# Designing a minibinder against ribosomal protein L30

The target was the 50S ribosomal protein L30 from Candidatus Woesearchaeota.

Target sequence: MTNEDVIADIRKGLKTDKMLIGRRRCIKQLKLGKLSKLFLAANCPADALEDIKHYSSMDSVEVVQLDIKNDELGMLCKRQHNISMLGIQK

Starting binder sequence: SREERRELFKSLKEFGGLIDVVKNNILKAHKRNKTEARARLRSFEANANRRIRELREAGKDDEEARRILEEFERMLRELKEKIEGN

Backbone model:
Amino acid sequence: MTNEDVIADIRKGLKTDKMLIGRRRCIKQLKLGKLSKLFLAANCPADALEDIKHYSSMDSVEVVQLDIKNDELGMLCKRQHNISMLGIQK
Amino acid sequence: SREERRELFKSLKEFGGLIDVVKNNILKAHKRNKTEARARLRSFEANANRRIRELREAGKDDEEARRILEEFERMLRELKEKIEGN
């Protein structure tokens, strides 16, 4: 799957009610086992990565590393702030 | 500069954490579906190698950064061997 394909999937997901934007919401649903996919910005903060480490290794969730940084991901999501994580709910 | 070095090592720490998370996730997926895990590895490897090249350029004169990047490359090679190996 190419980087362009991943971005297209994100754009499509942003039009649904299944997309979670931001680390707090993504981590909450990840811990509950309710994510099917987790997208990580190229520069996702180390402490956020530590928070998800255990749960992302135990579940069927697909973890996808993005080639874009959190500022560009924020722009893609049409947010006024940097975004380090997106999630798709099951 | 001191600021540039701080940003470099912050980026190295972030990327090290990212490799650890995605590596373990791919290894778990491999137990369920080897073909899917190999596809995920291929995509991850392409992006990871690009990021390593960027960080290597930023830290080209820093011996400690070079050693850390060599470790990241070793981790990727070990992952590839586990996913594609005998």

All structures and binding outcomes described here were predicted by computer rather than measured.

## Trial 1: G17→L + R50→K

In the binder's first helix, G17 only grazed target L49. In its second, R50 lay against target D67 and formed a salt bridge with it.

Together, the mutations were predicted to improve binding, and the variant became the baseline. L17 rested against target A46, L49 and E50, while K50 kept the salt bridge and added a hydrogen bond to the D67 backbone. Binder E54 also paired with target K69. Leucine plausibly covered surface that glycine had left bare, and it favors a helix more, but neither mutation was tested alone.

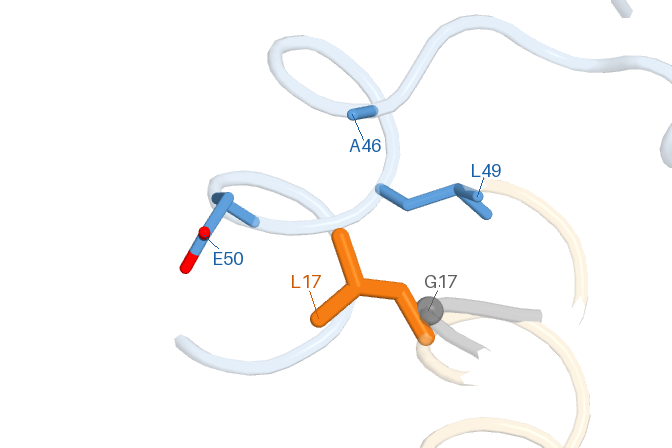
G17→L beside target A46, L49 and E50, with the old side chain in gray, the new one in orange and target residues in blue. Each close-up shows one of several predicted models, with close polar atoms joined by dashes; the text follows the consensus of the predictions, so the two can differ.

## Trial 2: L18→M

Binder L18, in the first helix, contacted target L49 and Q65.

Computed binding went up, and M18 joined the baseline. Methionine kept both contacts and also reached target L40. Its longer, unbranched side chain probably fitted this largely hydrophobic patch more easily than leucine did.

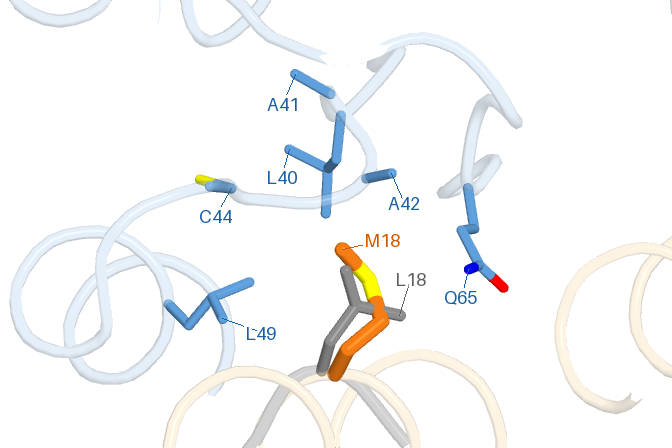
L18→M with target L40, A41, A42, C44, L49 and Q65.

## Trial 3: N24→D

N24, farther along the binder's first helix, made only marginal contact with target K53.

The mutation was predicted to be neutral and was not kept. D24 formed a salt bridge with K53, but binder D20 already paired with that lysine, so a second acid may have had little to add.

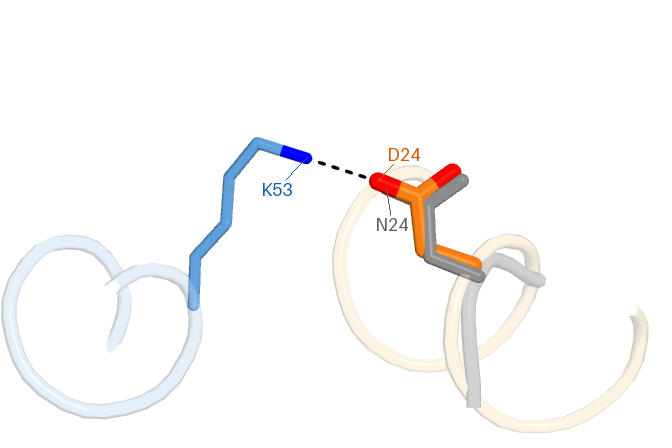
N24→D next to target K53.

## Trial 4: M18→L + N47→W

Binder M18 touched target L40, L49 and Q65. N47, in the binder's second helix, hydrogen-bonded to target N3 and the Q65 backbone and lay against D67.

The pair was expected to reduce affinity sharply, and the baseline stood. L18 lost the L40 contact. W47 leaned on Q65 and D67 and hydrogen-bonded to D67, but both of the asparagine's hydrogen bonds were gone. Returning to leucine undid the gain of trial 2, and replacing a small polar side chain with a bulky ring probably added to the cost.

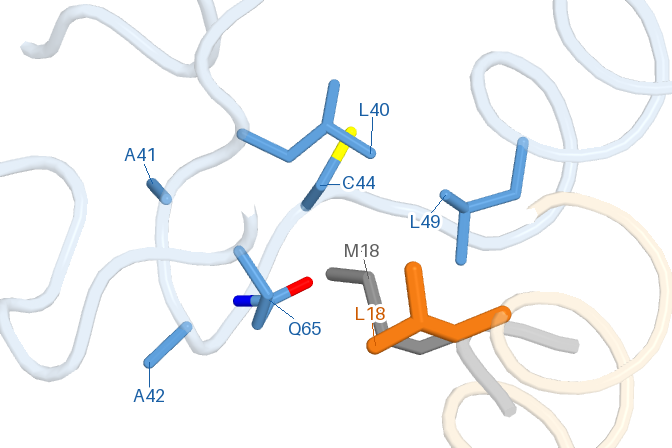
M18→L among target L40, A41, A42, C44, L49 and Q65.

## Trial 5: V22→L

V22, in the binder's first helix, sat just within reach of target V63 and Q65.

Computed binding held steady, so valine stayed. The longer leucine made fuller contact with both residues, which suggested that there was room here but little to gain from filling it.

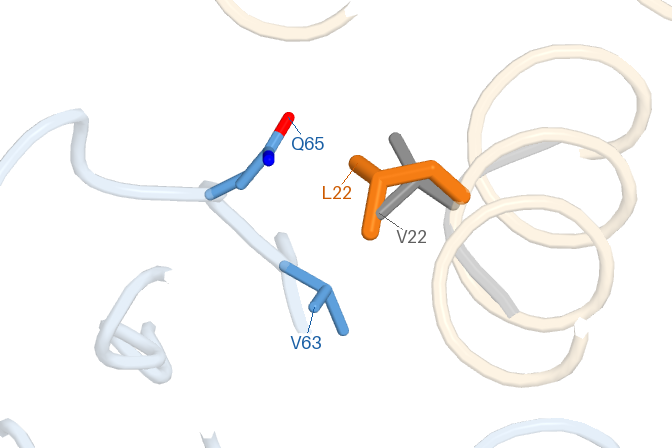
V22→L near target V63 and Q65.

## Trial 6: F15→Q

The ring of F15, in the binder's first helix, only brushed target Q65.

The modelled interface improved, and Q15 was carried into the baseline. The glutamine hydrogen-bonded to Q65, while binder E14 gained contact with target C44 and binder N47 with target L66. An amide, which can both donate and accept hydrogen bonds, probably suited this spot better than a ring that made little contact.

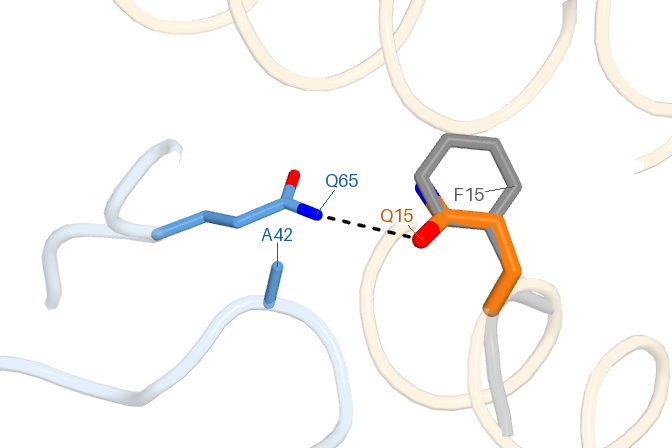
F15→Q with target A42 and Q65.

## Trial 7: D20→E

Binder D20 formed a salt bridge from the first helix to target K53.

Predicted binding was essentially unchanged, and aspartate was retained. E20 made the same salt bridge, and binder R40 picked up a hydrogen bond to the backbone of target V63. The flexible lysine could apparently meet an acid of either length.

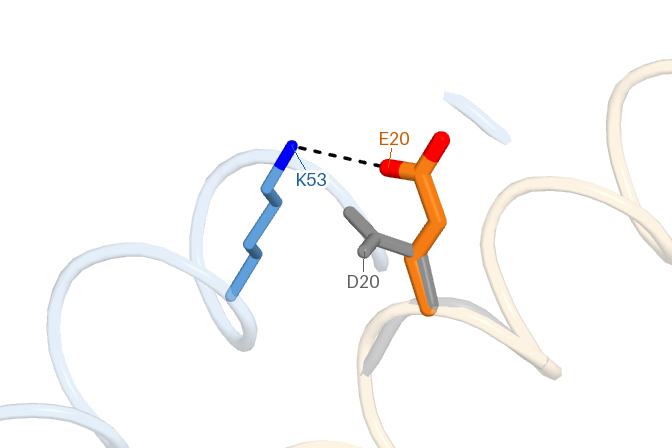
D20→E opposite target K53.

## Trial 8: R40→S + S43→I

Both positions lay in the binder's second helix. R40 rested against target E62 in a salt bridge, and S43 had slight contact with target M1.

The combination was predicted to be neutral and was set aside. S40 scarcely reached E62, while I43 settled against target T2. Binder K50 also lost its salt bridge to target D67. Either the lost charge pairs mattered little or new contacts offset them; the double mutation could not distinguish the two.

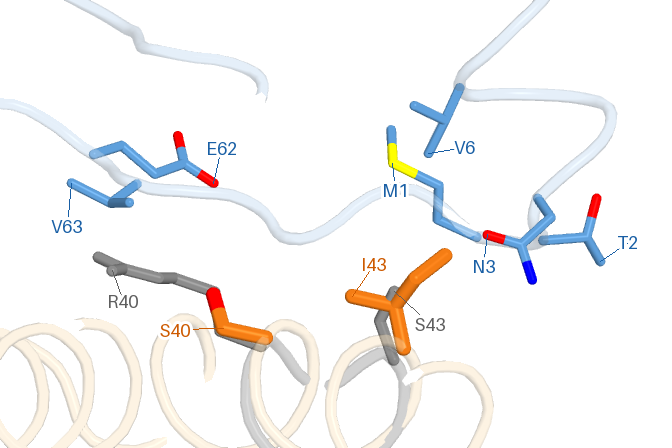
R40→S + S43→I with target M1, T2, N3, V6, E62 and V63.

## Trial 9: F44→I

F44, in the binder's second helix, lay against target Q65.

Computed binding fell steeply, and the mutation was rejected. I44 was left almost out of contact with Q65. Isoleucine is also hydrophobic, but it is shorter and branches near the backbone, so the reach and flat face of the phenyl ring were probably what mattered.

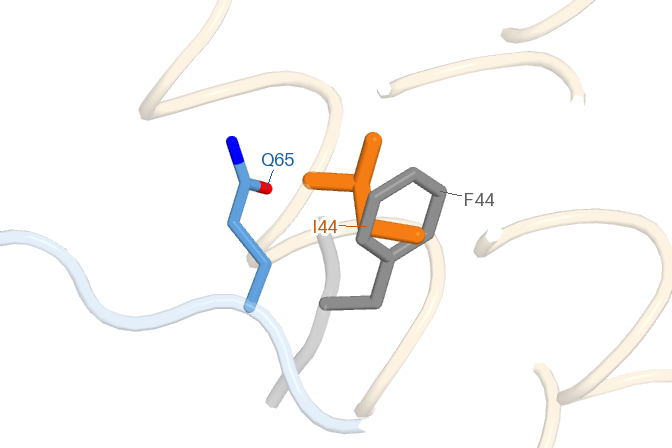
F44→I beside target Q65.

## Trial 10: V21→L

Binder V21, in the first helix, touched target K53.

No real change in affinity was expected, and the baseline kept its valine. L21 contacted target I52 and V63 as well as K53. As at binder position 22, a larger aliphatic side chain touched more of the target without a predicted benefit, for reasons the contacts did not reveal.

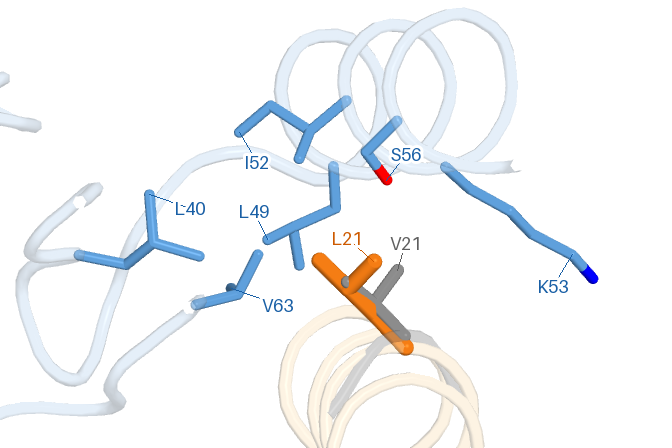
V21→L among target L40, L49, I52, K53, S56 and V63.

## Trial 11: F44→H

This trial returned to binder F44 and its contact with target Q65.

Histidine was predicted to be strongly deleterious and was discarded. The variant could not be placed reliably on the target, so no new contacts could be assigned. Histidine has a flat ring too, but a smaller and more polar one. Together with the isoleucine result, this suggested a need for both size and nonpolar character.

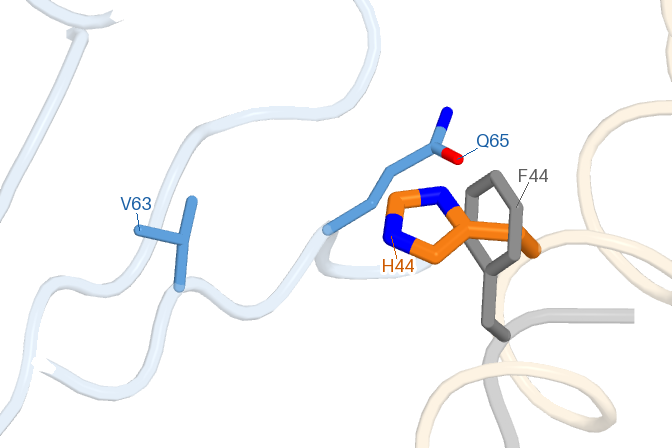
F44→H laid onto the baseline's pose, with target V63 and Q65.

## Trial 12: E14→Q

E14, in the binder's first helix, lay along target C44, P45 and A46.

The mutation left computed binding about level and was not adopted. Q14 hydrogen-bonded to the backbone of target A42 and C44 and touched N43 and L49. However, binder Q15 lost its hydrogen bond to target Q65, and binder K13 lost contact with target A46. The gains and losses may have cancelled.

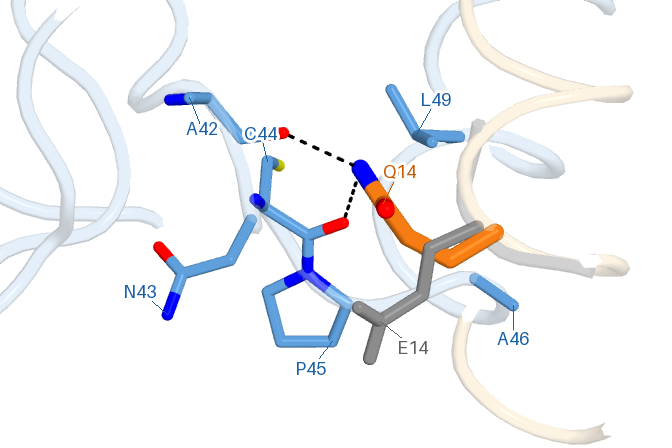
E14→Q with target A42, N43, C44, P45, A46 and L49.

## Trial 13: K28→E

From the binder's first helix, K28 hydrogen-bonded to the backbone of target S57 and D59.

Reversing the charge was predicted to be neutral, and lysine remained. E28 made no lasting contact with the target. The lysine's hydrogen bonds therefore seemed to contribute little, perhaps because water could satisfy the same backbone groups.

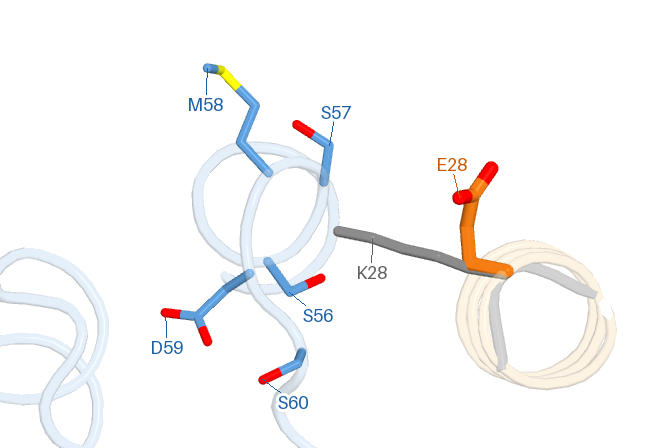
K28→E near target S56, S57, M58, D59 and S60.

## Trial 14: R51→W

R51, in the binder's second helix, sat close to target K69, placing two positive charges together.

The mutation was predicted to impair binding and was dropped. W51 removed the like-charge pairing and contacted target A42 and K69. Elsewhere, binder E14 lost contact with target C44, binder N47 with target L66, and binder K50 no longer formed a salt bridge with target D67. The bulky ring may have disturbed these contacts, costing more than the relief from repulsion was worth.

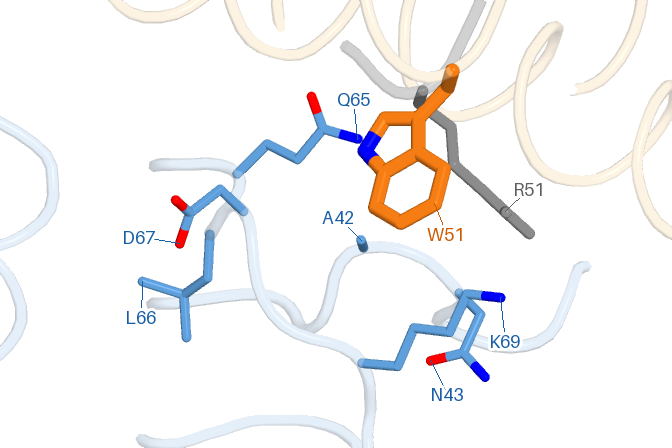
R51→W with target A42, N43, Q65, L66, D67 and K69.

## Trial 15: E54→L

Binder E54, in the second helix, formed a salt bridge with target K69.

The modelled interface deteriorated severely, leaving no dependable binding geometry, and glutamate was kept. Leucine could not pair with the lysine. Removing the acid may also have left the positive charges of target K69 and binder R51 without a nearby counterweight.

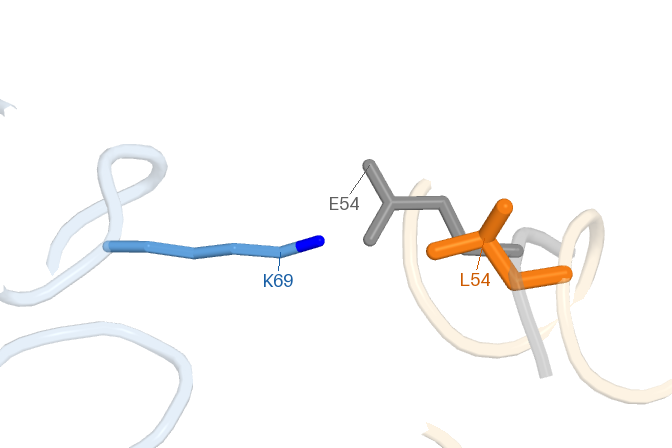
E54→L laid onto the baseline's pose, beside target K69.

## Trial 16: N47→E

Binder N47 hydrogen-bonded to target N3 and the Q65 backbone, and it touched L66 and D67.

A large loss of affinity was expected, so the baseline was unchanged. E47 held no stable contact with the target, and binder R40 lost its salt bridge to target E62. Glutamate lacks the amide's hydrogen-bond donor and may have been repelled by D67. As with tryptophan in trial 4, the asparagine's hydrogen bonds disappeared, suggesting that its size and amide group both mattered.

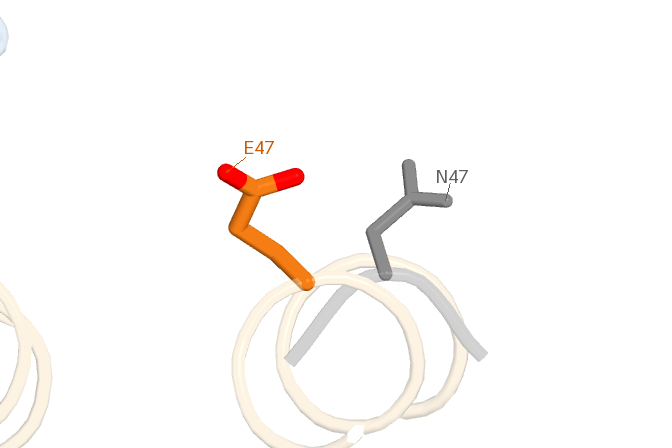
N47→E, with the baseline binder laid onto the variant's pose and no target residue near enough to draw.

## Trial 17: F44→R

Here arginine replaced the binder phenylalanine that rested on target Q65.

It was predicted to impair binding severely and was not retained. The position of this variant on the target was too uncertain to interpret. Arginine has ample reach, but it is charged and flexible. All three substitutions were consistent with a need for a large, nonpolar ring, which may also have supported the binder's own fold.

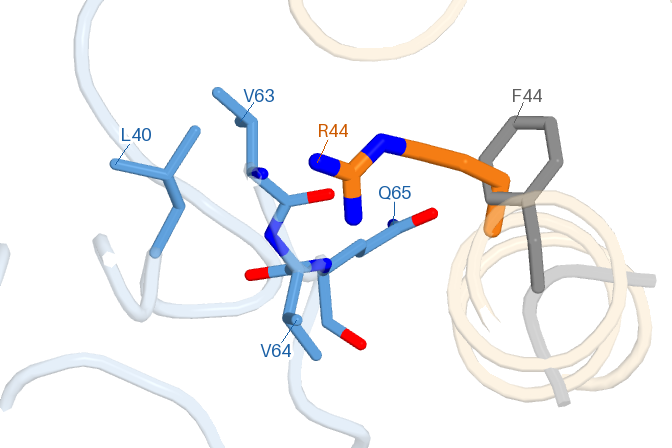
F44→R laid onto the baseline's pose, with target L40, V63, V64 and Q65.

## Trial 18: L17→Y + R40→T

Binder L17 contacted target A46, L49 and E50, while binder R40 lay against target E62 in a salt bridge.

Computed binding went down markedly, and neither mutation was kept. Y17 only skimmed A46 and E50, T40 had no persistent target contact, and binder E54 lost its salt bridge to target K69. Because R40 had been replaced without net cost in trial 8, a poorly fitting tyrosine was the likelier cause, although neither mutation was isolated.

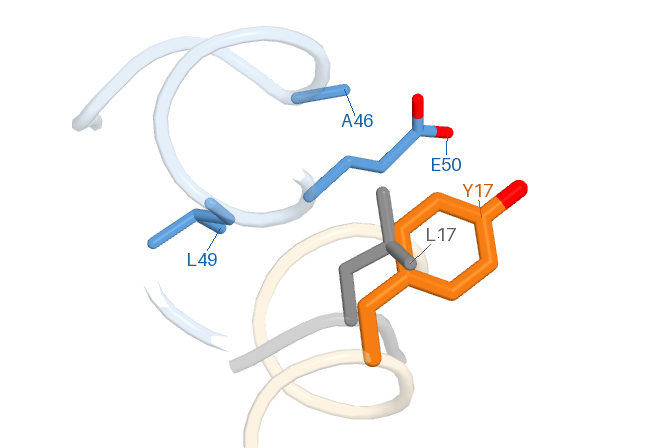
L17→Y beside target A46, L49 and E50.

## The final design

The best design was the baseline established in trial 6, carrying F15→Q + G17→L + L18→M + R50→K. It was predicted to bind far better than the starting design, with a confidently modelled interface.

Final binder sequence: SREERRELFKSLKEQGLMIDVVKNNILKAHKRNKTEARARLRSFEANANKRIRELREAGKDDEEARRILEEFERMLRELKEKIEGN

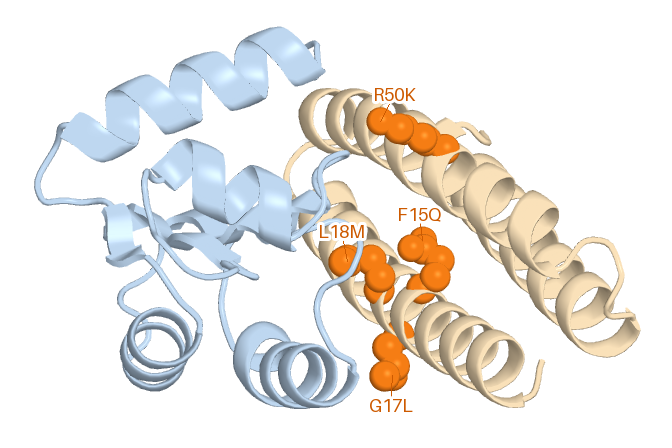
The final complex, with the target in pale blue, the binder in pale orange and the side chains that differ from the start as orange spheres.

## What the target wanted from a binder

On the binder's first helix, the predictions favored flexible, nonpolar side chains over target L40, A46 and L49: methionine at position 18 and, on evidence from paired mutations, leucine at 17. Glutamine was preferred to phenylalanine at 15, where it could hydrogen-bond to target Q65.

The binder's second helix held the most sensitive positions. The predictions favored phenylalanine at 44 against target Q65, asparagine at 47 for hydrogen bonds to target N3 and the Q65 backbone, and glutamate at 54 opposite target K69. They argued against smaller, polar or charged replacements at 44, an acid at 47, leucine at 54 and tryptophan at 51. Bulky rings at 17 and 47 were also suspect, though tested only in pairs.

The substitutions tried at binder positions 14, 20, 21, 22, 24 and 28, and at 40 and 43 together, made little predicted difference, even when they added contacts. Overall, the predictions favored a well-fitted hydrophobic patch and a few precisely placed polar groups over simply touching more of the target.